Sequence variation in a minibinder against an Activator of Hsp90 ATPase homologue

The target was the Activator of Hsp90 ATPase homologue 1/2-like C-terminal domain-containing protein from Micrococcaceae.

Target sequence: MDVIFSHAAPSEDDDRGGEGLPAHIHSVLVPVHADQAFEGFTDYLHLWWPLGVYSHFGSGSHISFSQGQMIEESEDGDQHLWGEIIDFEMSQRIVINFSLGMESAPSTRLEFTFAEAGTGTEVGLRHEGWARGSAGKAQYERYERWGEVIEYYARFMGAQL

Starting binder sequence: MNVRGPELEFDPRFIYLTFLLDGDVVVLRWSKVKGNEATVEAIRLKDGKIKKISEEKFWELLNYVMSNEDVKEV

Modelled complex:
């Protein structure tokens, strides 16, 4: 007959990973009204997106929003899902459950906002929702180049940077 | 942006060209090299509005750009 002494089960409340890291936040001012800024962002994503910064297939691929999804398509027609739109408000806001197709990490929250600012539009980016632990730290570091991305968009929309 | 003069052979690796035409952003794009069908697409951001450019105008602008290294001064 054995008697088992049990210690209280250890509980690691160490969730400093993604929850402890700040959002990536960026904004640019473009010299068009919000409906045009939004159209340029969404319908013409493939014309301004810097494939050298974020892409799965690289040069020659095509990034677009299609049927509520953000999809990259290679020259050969292969598709890579980057995320799904989970909230949407015409000319004002898009929220994407975003992973860039990374299999090993949970999705994050990527938000774009479009706010009239005089004769122009302030286009904001907020990316957050990092995973716990080292995976979330890796996500945070992977997405440090959003500033480059939004500058390509701003130049496409006629901003002087 | 990679722009070449008219004596150079067209580089089939080009996906699109972005440049300034009289201060307007212009983008010329041709489609994926393979897949469904080759298409051309061109837009100009003029007076705060995105304007589509016809296929005929697309070829005119492409030829112009390929013959000039700095089209924003024209």
């Amino acid at each position: 007959m054995d008697v088992i002494f049990s210690h209280a089960a250890p509980s690691e409340d160490d969730d400093r990973g993604g929850e402890g890291l700040p959002a990536h936040i960026h904004s640019v001012l473009v010299p068009v009204h919000a409906d045009q800024a939004f159209e340029g962002f969404t319908d013409y994503l493939h014309l301004w997106w810097p494939l050298g910064v974020y892409s799965h297939f690289g040069s020659g691929s095509h990034i677009s929003f299609s049927q509520g999804q953000m999809i990259e398509e290679s020259e050969d027609g292969d598709q890579h899902l980057w995320g799904e739109i989970i909230d949407f408000e015409m000319s004002q806001r898009i929220v994407i459950n975003f992973s860039l197709g990374m299999e090993s990490a949970p999705s994050t929250r990527l938000e774009f906002t479009f706010a009239e600012a005089g004769t122009g539009t302030e286009v904001g980016l907020r990316h957050e929702g990092w995973a716990r632990g080292s995976a979330g730290k890796a996500q945070y570091e992977r997405y440090e180049r959003w500033g480059e991305v939004i500058e390509y968009y701003a130049r496409f929309m006629g901003a002087q940077l | 942006m990679n722009v070449r003069g008219p004596e150079l052979e067209f580089d089939p690796r080009f996906i699109y060209l972005t440049f300034l035409l009289d201060g307007d952003v212009v983008v010329l794009r041709w489609s994926k090299v393979k897949g469904n069908e080759a298409t051309v697409e061109a837009i100009r951001l003029k007076d705060g509005k995105i304007k589509k450019i016809s296929e005929e105008k697309f070829w005119e602008l492409l030829n112009y750009v390929m013959s000039n290294e700095d089209v924003k001064e024209v």

All structures and effects on binding described here were predicted by computation, and none was measured in the laboratory.

The first candidate carried L45V/G48A. In the starting binder, which served as the initial template, Leu45 on strand 4 lay against target Val32 and Met157, while loop residue Gly48 grazed target Val32 and Gln36. When introduced into this binder, the pair severely impaired predicted binding. No reliable complex emerged, and the two mutations' effects could not be separated.

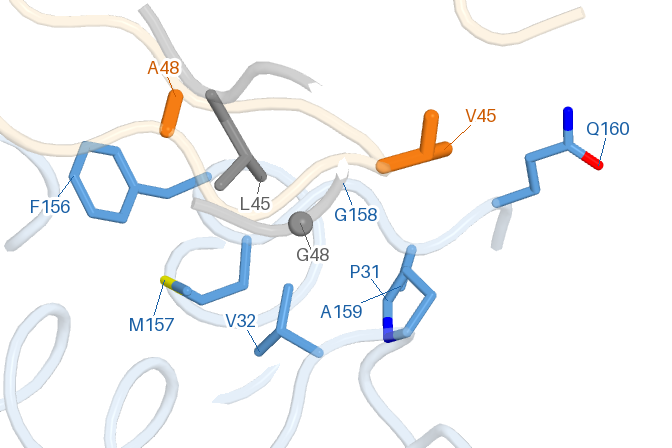
L45V/G48A overlaid on the template's pose, with old side chains in gray, new ones in orange and target residues, including Val32 and Met157, in blue. Each close-up shows one of several predicted models, with close polar atoms joined by dashes; the text follows the consensus of the predictions, so the two can differ.

E41N/I43F altered strand 4, where Glu41 hydrogen-bonded to target His46 and Ile43 nestled among target Tyr44, Leu47 and Phe156. Introduced into the template, it produced a large loss in predicted binding. The binder could not be placed with confidence, and either a lost hydrogen bond or aromatic crowding may have been responsible.

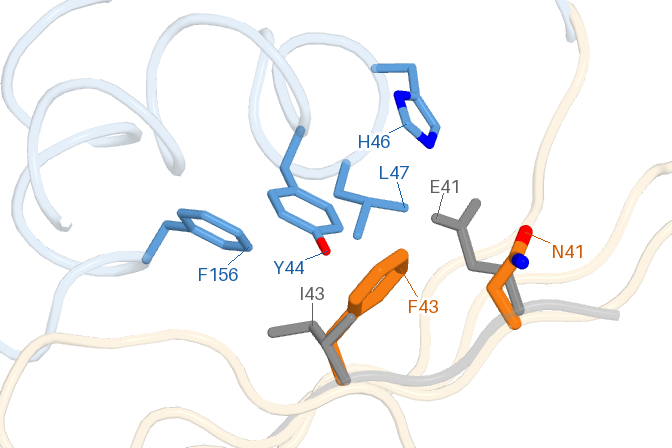
E41N/I43F overlaid on the template's pose, near target Tyr44, His46, Leu47 and Phe156.

E41T changed only the glutamate that bonded to target His46. The predicted consequence was much weaker binding. No dependable pose remained, perhaps because threonine lacks the reach and charge to engage the histidine.

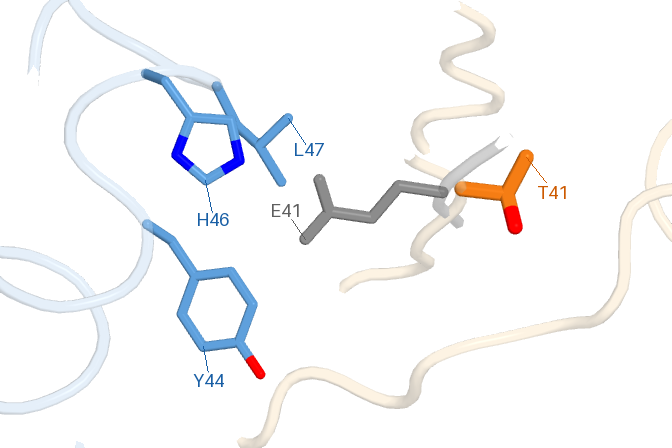
E41T overlaid on the template's pose, near target His46.

L45N replaced only the leucine beside target Val32 and Met157. The computed verdict was far worse. The complex became uncertain, suggesting that a polar amide suited this nonpolar patch poorly.

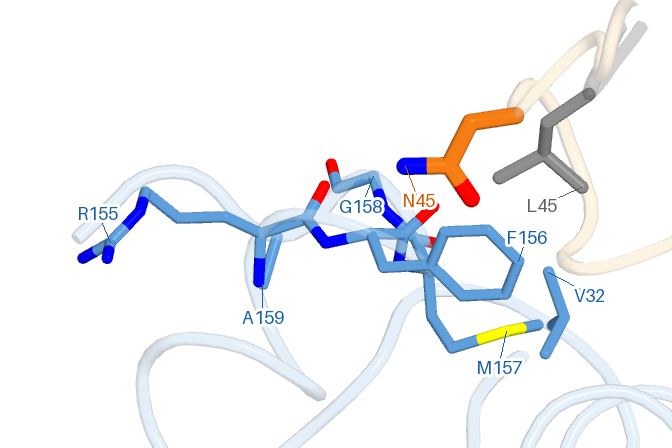
L45N overlaid on the template's pose, near target Val32 and Met157.

R29L removed a strand 3 arginine that rested on target His46 and Leu47. In silico, affinity fell steeply relative to the template. No convincing arrangement was found, and the short, branched leucine may have been unable to cover the same surface.

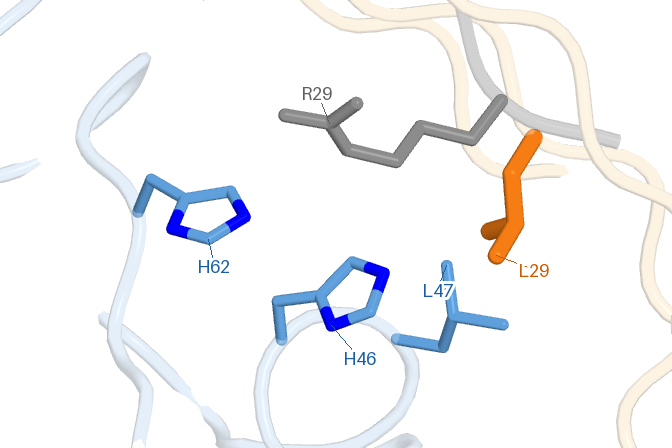
R29L overlaid on the template's pose, near target His46, Leu47 and His62.

I43W enlarged the binder residue facing target Tyr44, Leu47 and Phe156. In this binder, it greatly impaired predicted binding. The pose was no longer well defined, plausibly because an indole could not fit the space that held isoleucine.

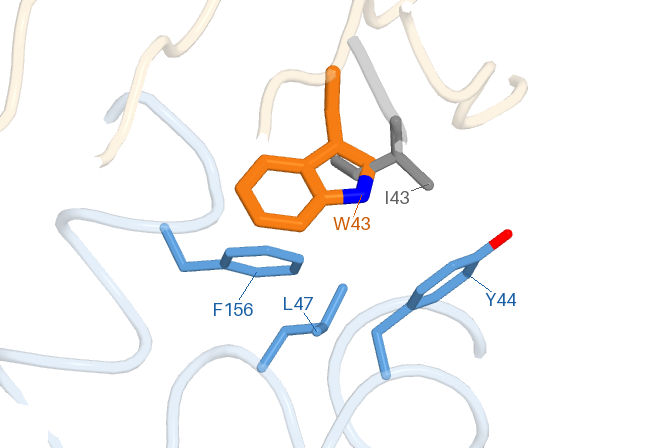
I43W with target Tyr44, Leu47 and Phe156.

K52I changed a strand 5 lysine that only brushed target Tyr44. Placed in the template, it produced a large predicted loss in binding. The model gave no trustworthy complex, a result that so marginal a contact did not explain.

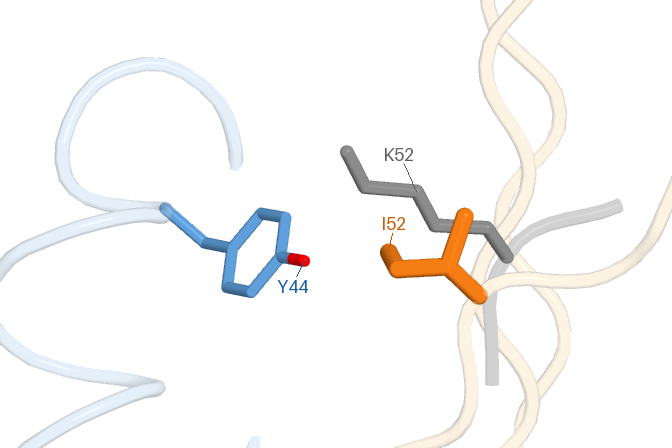
K52I with target Tyr44.

K49H altered another strand 5 lysine, which lay along target Gln36. As a consequence, modelled binding worsened sharply. The binder's position became doubtful, possibly because a compact ring could not reproduce the contact of a long, flexible chain.

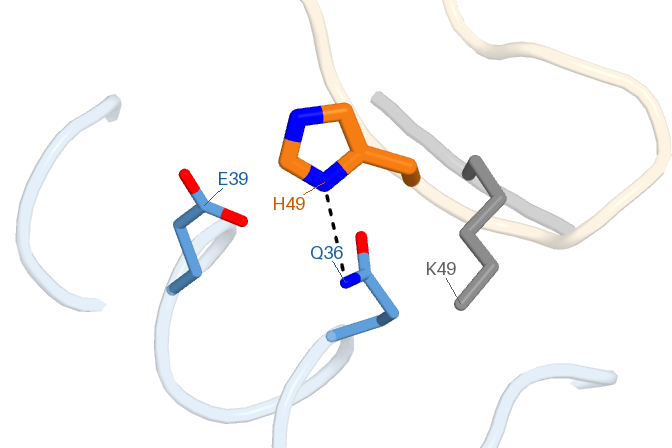
K49H with target Gln36 and Glu39.

Y16R replaced a strand 2 tyrosine in slight contact with target Leu47. The predicted verdict was far better, and this candidate became the template. Arg16 hydrogen-bonded to the backbone of target His46 and Trp49 and lay against target Leu47 and Trp48. Its guanidinium group probably satisfied exposed carbonyl oxygens, turning a peripheral position into an anchor.

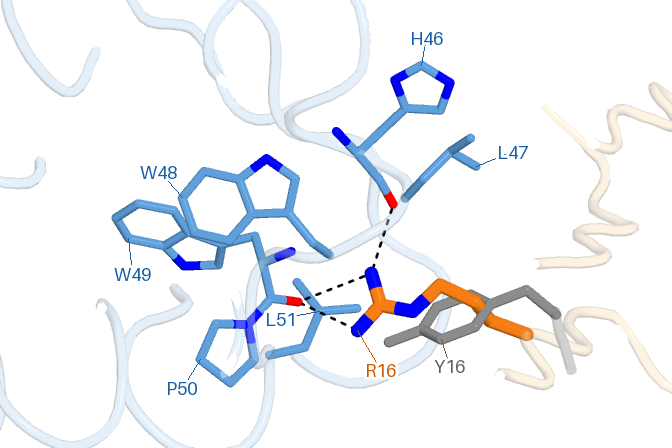
Y16R with target His46, Leu47, Trp48 and Trp49.

S31R lengthened a strand 3 residue that had no consistent target contact. In silico, affinity improved over the template, and the mutation was kept. Arg31 hydrogen-bonded to the backbone of target Gly60, Glu73 and Ser74 and leaned on target His62, to which binder Arg29 gained a hydrogen bond. Arginine apparently spanned a gap that serine could not.

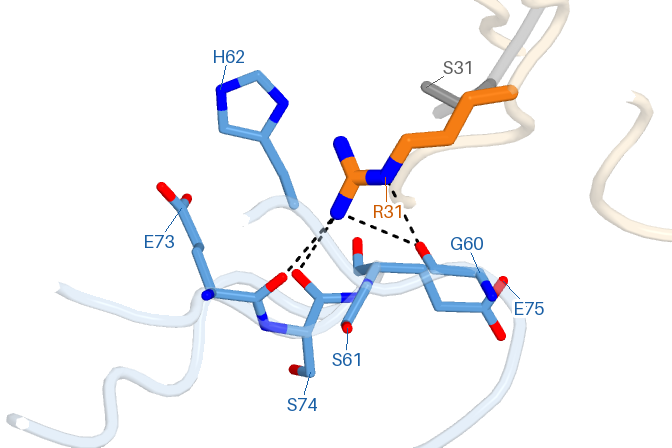
S31R with target Gly60, His62, Glu73 and Ser74.

I50L concerned a strand 5 residue that bonded through its backbone to target Gln36 and touched target Glu39, Tyr44 and Met157. In this binder, it had no appreciable effect on predicted binding and was not retained. Leucine preserved those contacts and added target Phe156. The backbone bond was presumably indifferent to which isomer was present.

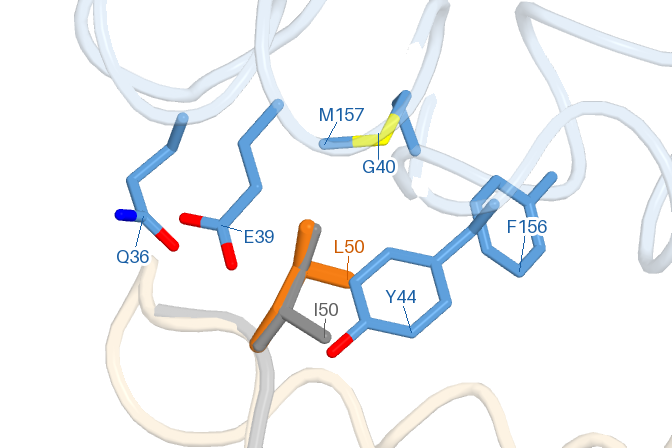
I50L with target Gln36, Glu39, Tyr44, Phe156 and Met157.

R13N/V25D changed loop residue Arg13, which formed a salt bridge with target Glu75, and Val25 on strand 3, which met target Phe156. Introduced into the template, the pair produced a large loss in computed binding. No credible pose survived. Removing the salt bridge, placing a carboxylate against a phenyl ring, or both could have been the cause.

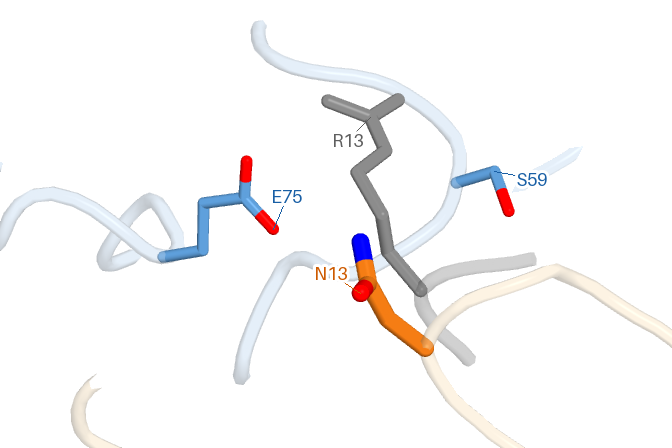
R13N overlaid on the template's pose, near target Ser59 and Glu75.

R29Y/N36R replaced Arg29, then contacting target His46, Leu47 and His62, and Asn36, a loop residue without a steady partner. The predicted consequence was better binding, and both mutations were carried forward. Tyr29 lay against all three target residues and kept the hydrogen bond to His62, suggesting that a large side chain with a polar tip could serve where leucine had not. Binder Arg36 and Arg31 formed salt bridges with target Glu73, and binder Arg13 gained one with target Asp76, although binder Glu41 lost its packing against target His46. Charge pairing may have helped, but neither mutation was examined alone.

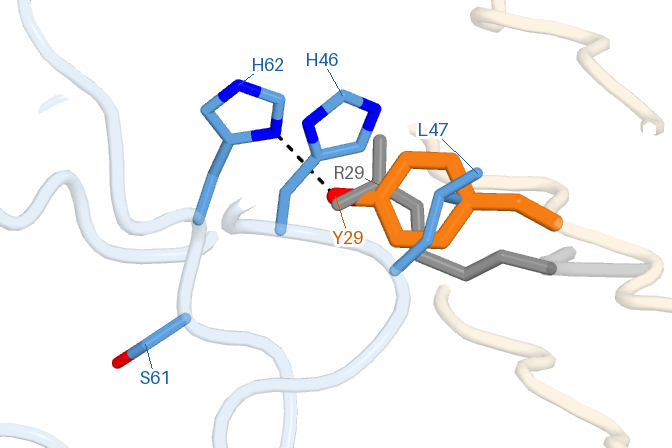
R29Y with target His46, Leu47 and His62.

I50L was then repeated in this template, where Ile50 contacted target Gln36, Glu39 and Tyr44. The computed verdict was little difference, so isoleucine stayed. Leucine additionally reached target Phe156 and Met157, but binder Ile43 lost its contact with Phe156, so packing may merely have been redistributed.

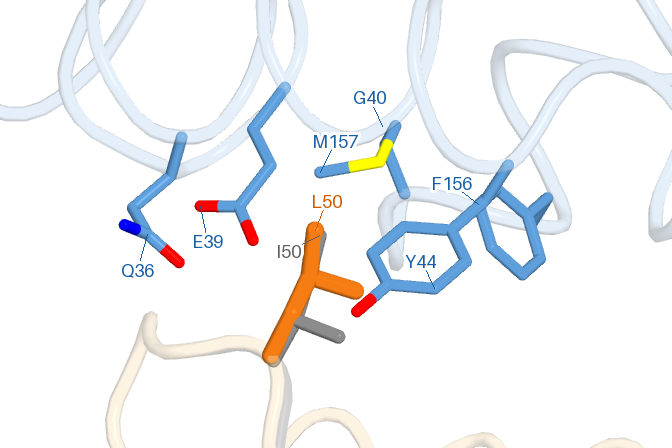
I50L with target Gln36, Tyr44, Phe156 and Met157.

F10S/D11S altered two strand 1 residues, neither in sustained contact with the target. In silico, affinity rose above that of the template, and the pair was adopted. Ser11 hydrogen-bonded to target Glu75 and Ser10 skimmed target Ser59. Binder Glu9 gained a hydrogen bond to that same serine, while binder Phe14 lost contact with target Leu51. Exchanging a negative charge for a hydroxyl near an acidic loop was a plausible benefit, although the individual contributions remained unresolved.

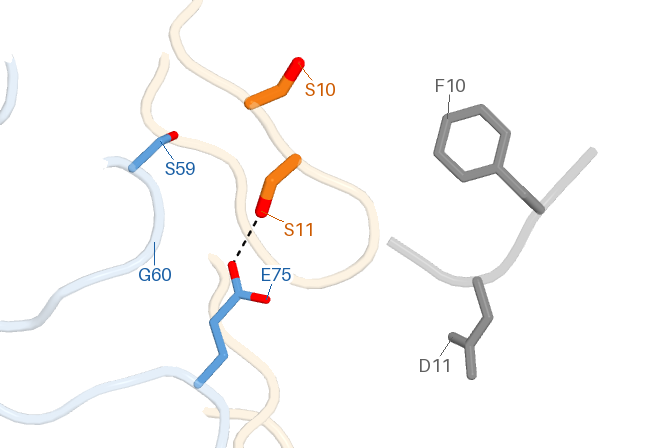
F10S/D11S near target Ser59, Gly60 and Glu75, with the previous binder overlaid on the new pose.

L45Y/K49T revisited the leucine against target Val32 and Met157 and the lysine along target Gln36. When introduced into this binder, it impaired predicted binding and was set aside. Tyr45 kept both partners, but Thr49 scarcely reached the glutamine. Binder Glu9 also lost its bond to target Ser59, while binder Phe14 regained target Leu51. The shorter side chain at position 49 may have mattered, consistent with K49H, though a cost from tyrosine could not be excluded.

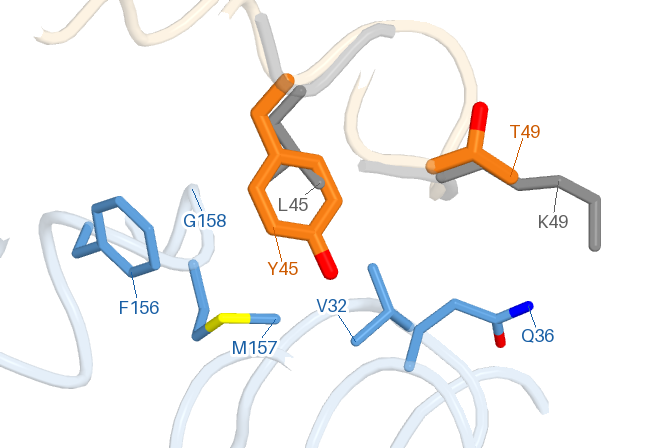
L45Y/K49T with target Val32, Gln36 and Met157.

V27M lengthened a strand 3 residue seated against target Leu47 and Phe156. Introduced into the template, it produced essentially no net change in predicted binding and was not kept. Methionine met the same partners, and binder Arg16 gained a contact with target Leu51. The site seemed to tolerate a flexible nonpolar chain without rewarding its length.

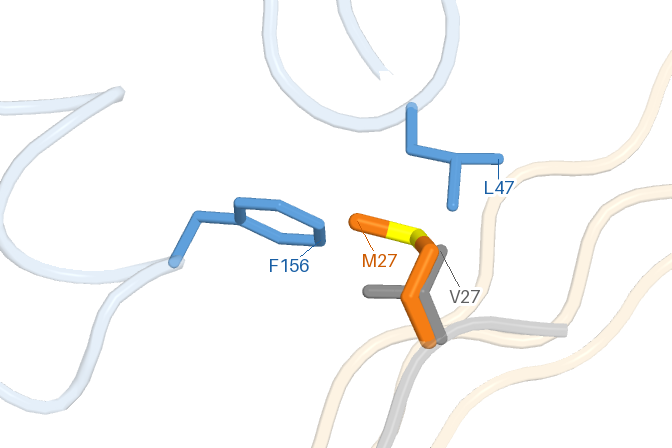
V27M with target Leu47 and Phe156.

The best design overall carried F10S/D11S/Y16R/R29Y/S31R/N36R and was predicted to bind far better than the starting binder, through a confidently modelled interface.

Final binder sequence: MNVRGPELESSPRFIRLTFLLDGDVVVLYWRKVKGREATVEAIRLKDGKIKKISEEKFWELLNYVMSNEDVKEV

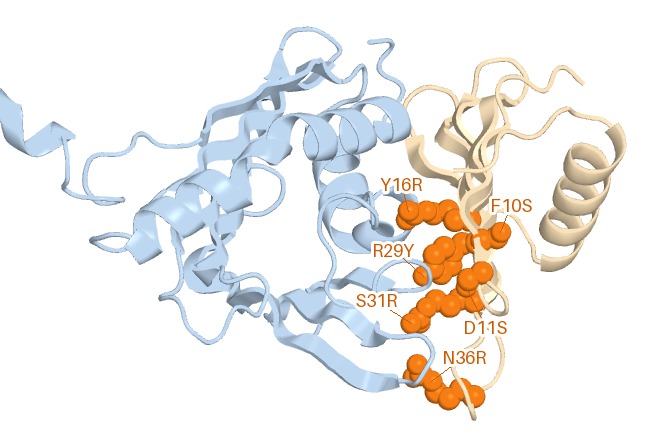
The final complex, with the target in pale blue, the binder in pale orange and side chains differing from the start as orange spheres.

Taken together, the predictions favored a binder that served two kinds of surface. The target's nonpolar patch of Val32, Tyr44, Leu47, Phe156 and Met157 was matched by aliphatic side chains at binder positions 25, 27, 43, 45 and 50, with methionine tolerated at 27 and leucine at 50. At its rim, binder Glu41 engaged target His46, while binder Lys49 and the backbone of Ile50 engaged target Gln36. The polar surface favored arginines at binder positions 16 and 31 to bond with the target backbone, and tyrosine or arginine at 29 beside target His62. The acidic stretch of target Glu73, Glu75 and Asp76 was complemented by binder Arg13, Arg31, Arg36 and Ser11.

The predictions argued against tryptophan at binder position 43, asparagine at 45, threonine at 41, leucine at 29, histidine at 49 and, for unclear reasons, isoleucine at 52. Paired mutations gave more tentative grounds for avoiding phenylalanine at 43, acidic residues at 11 and 25, and the loss of the positive charge at 13.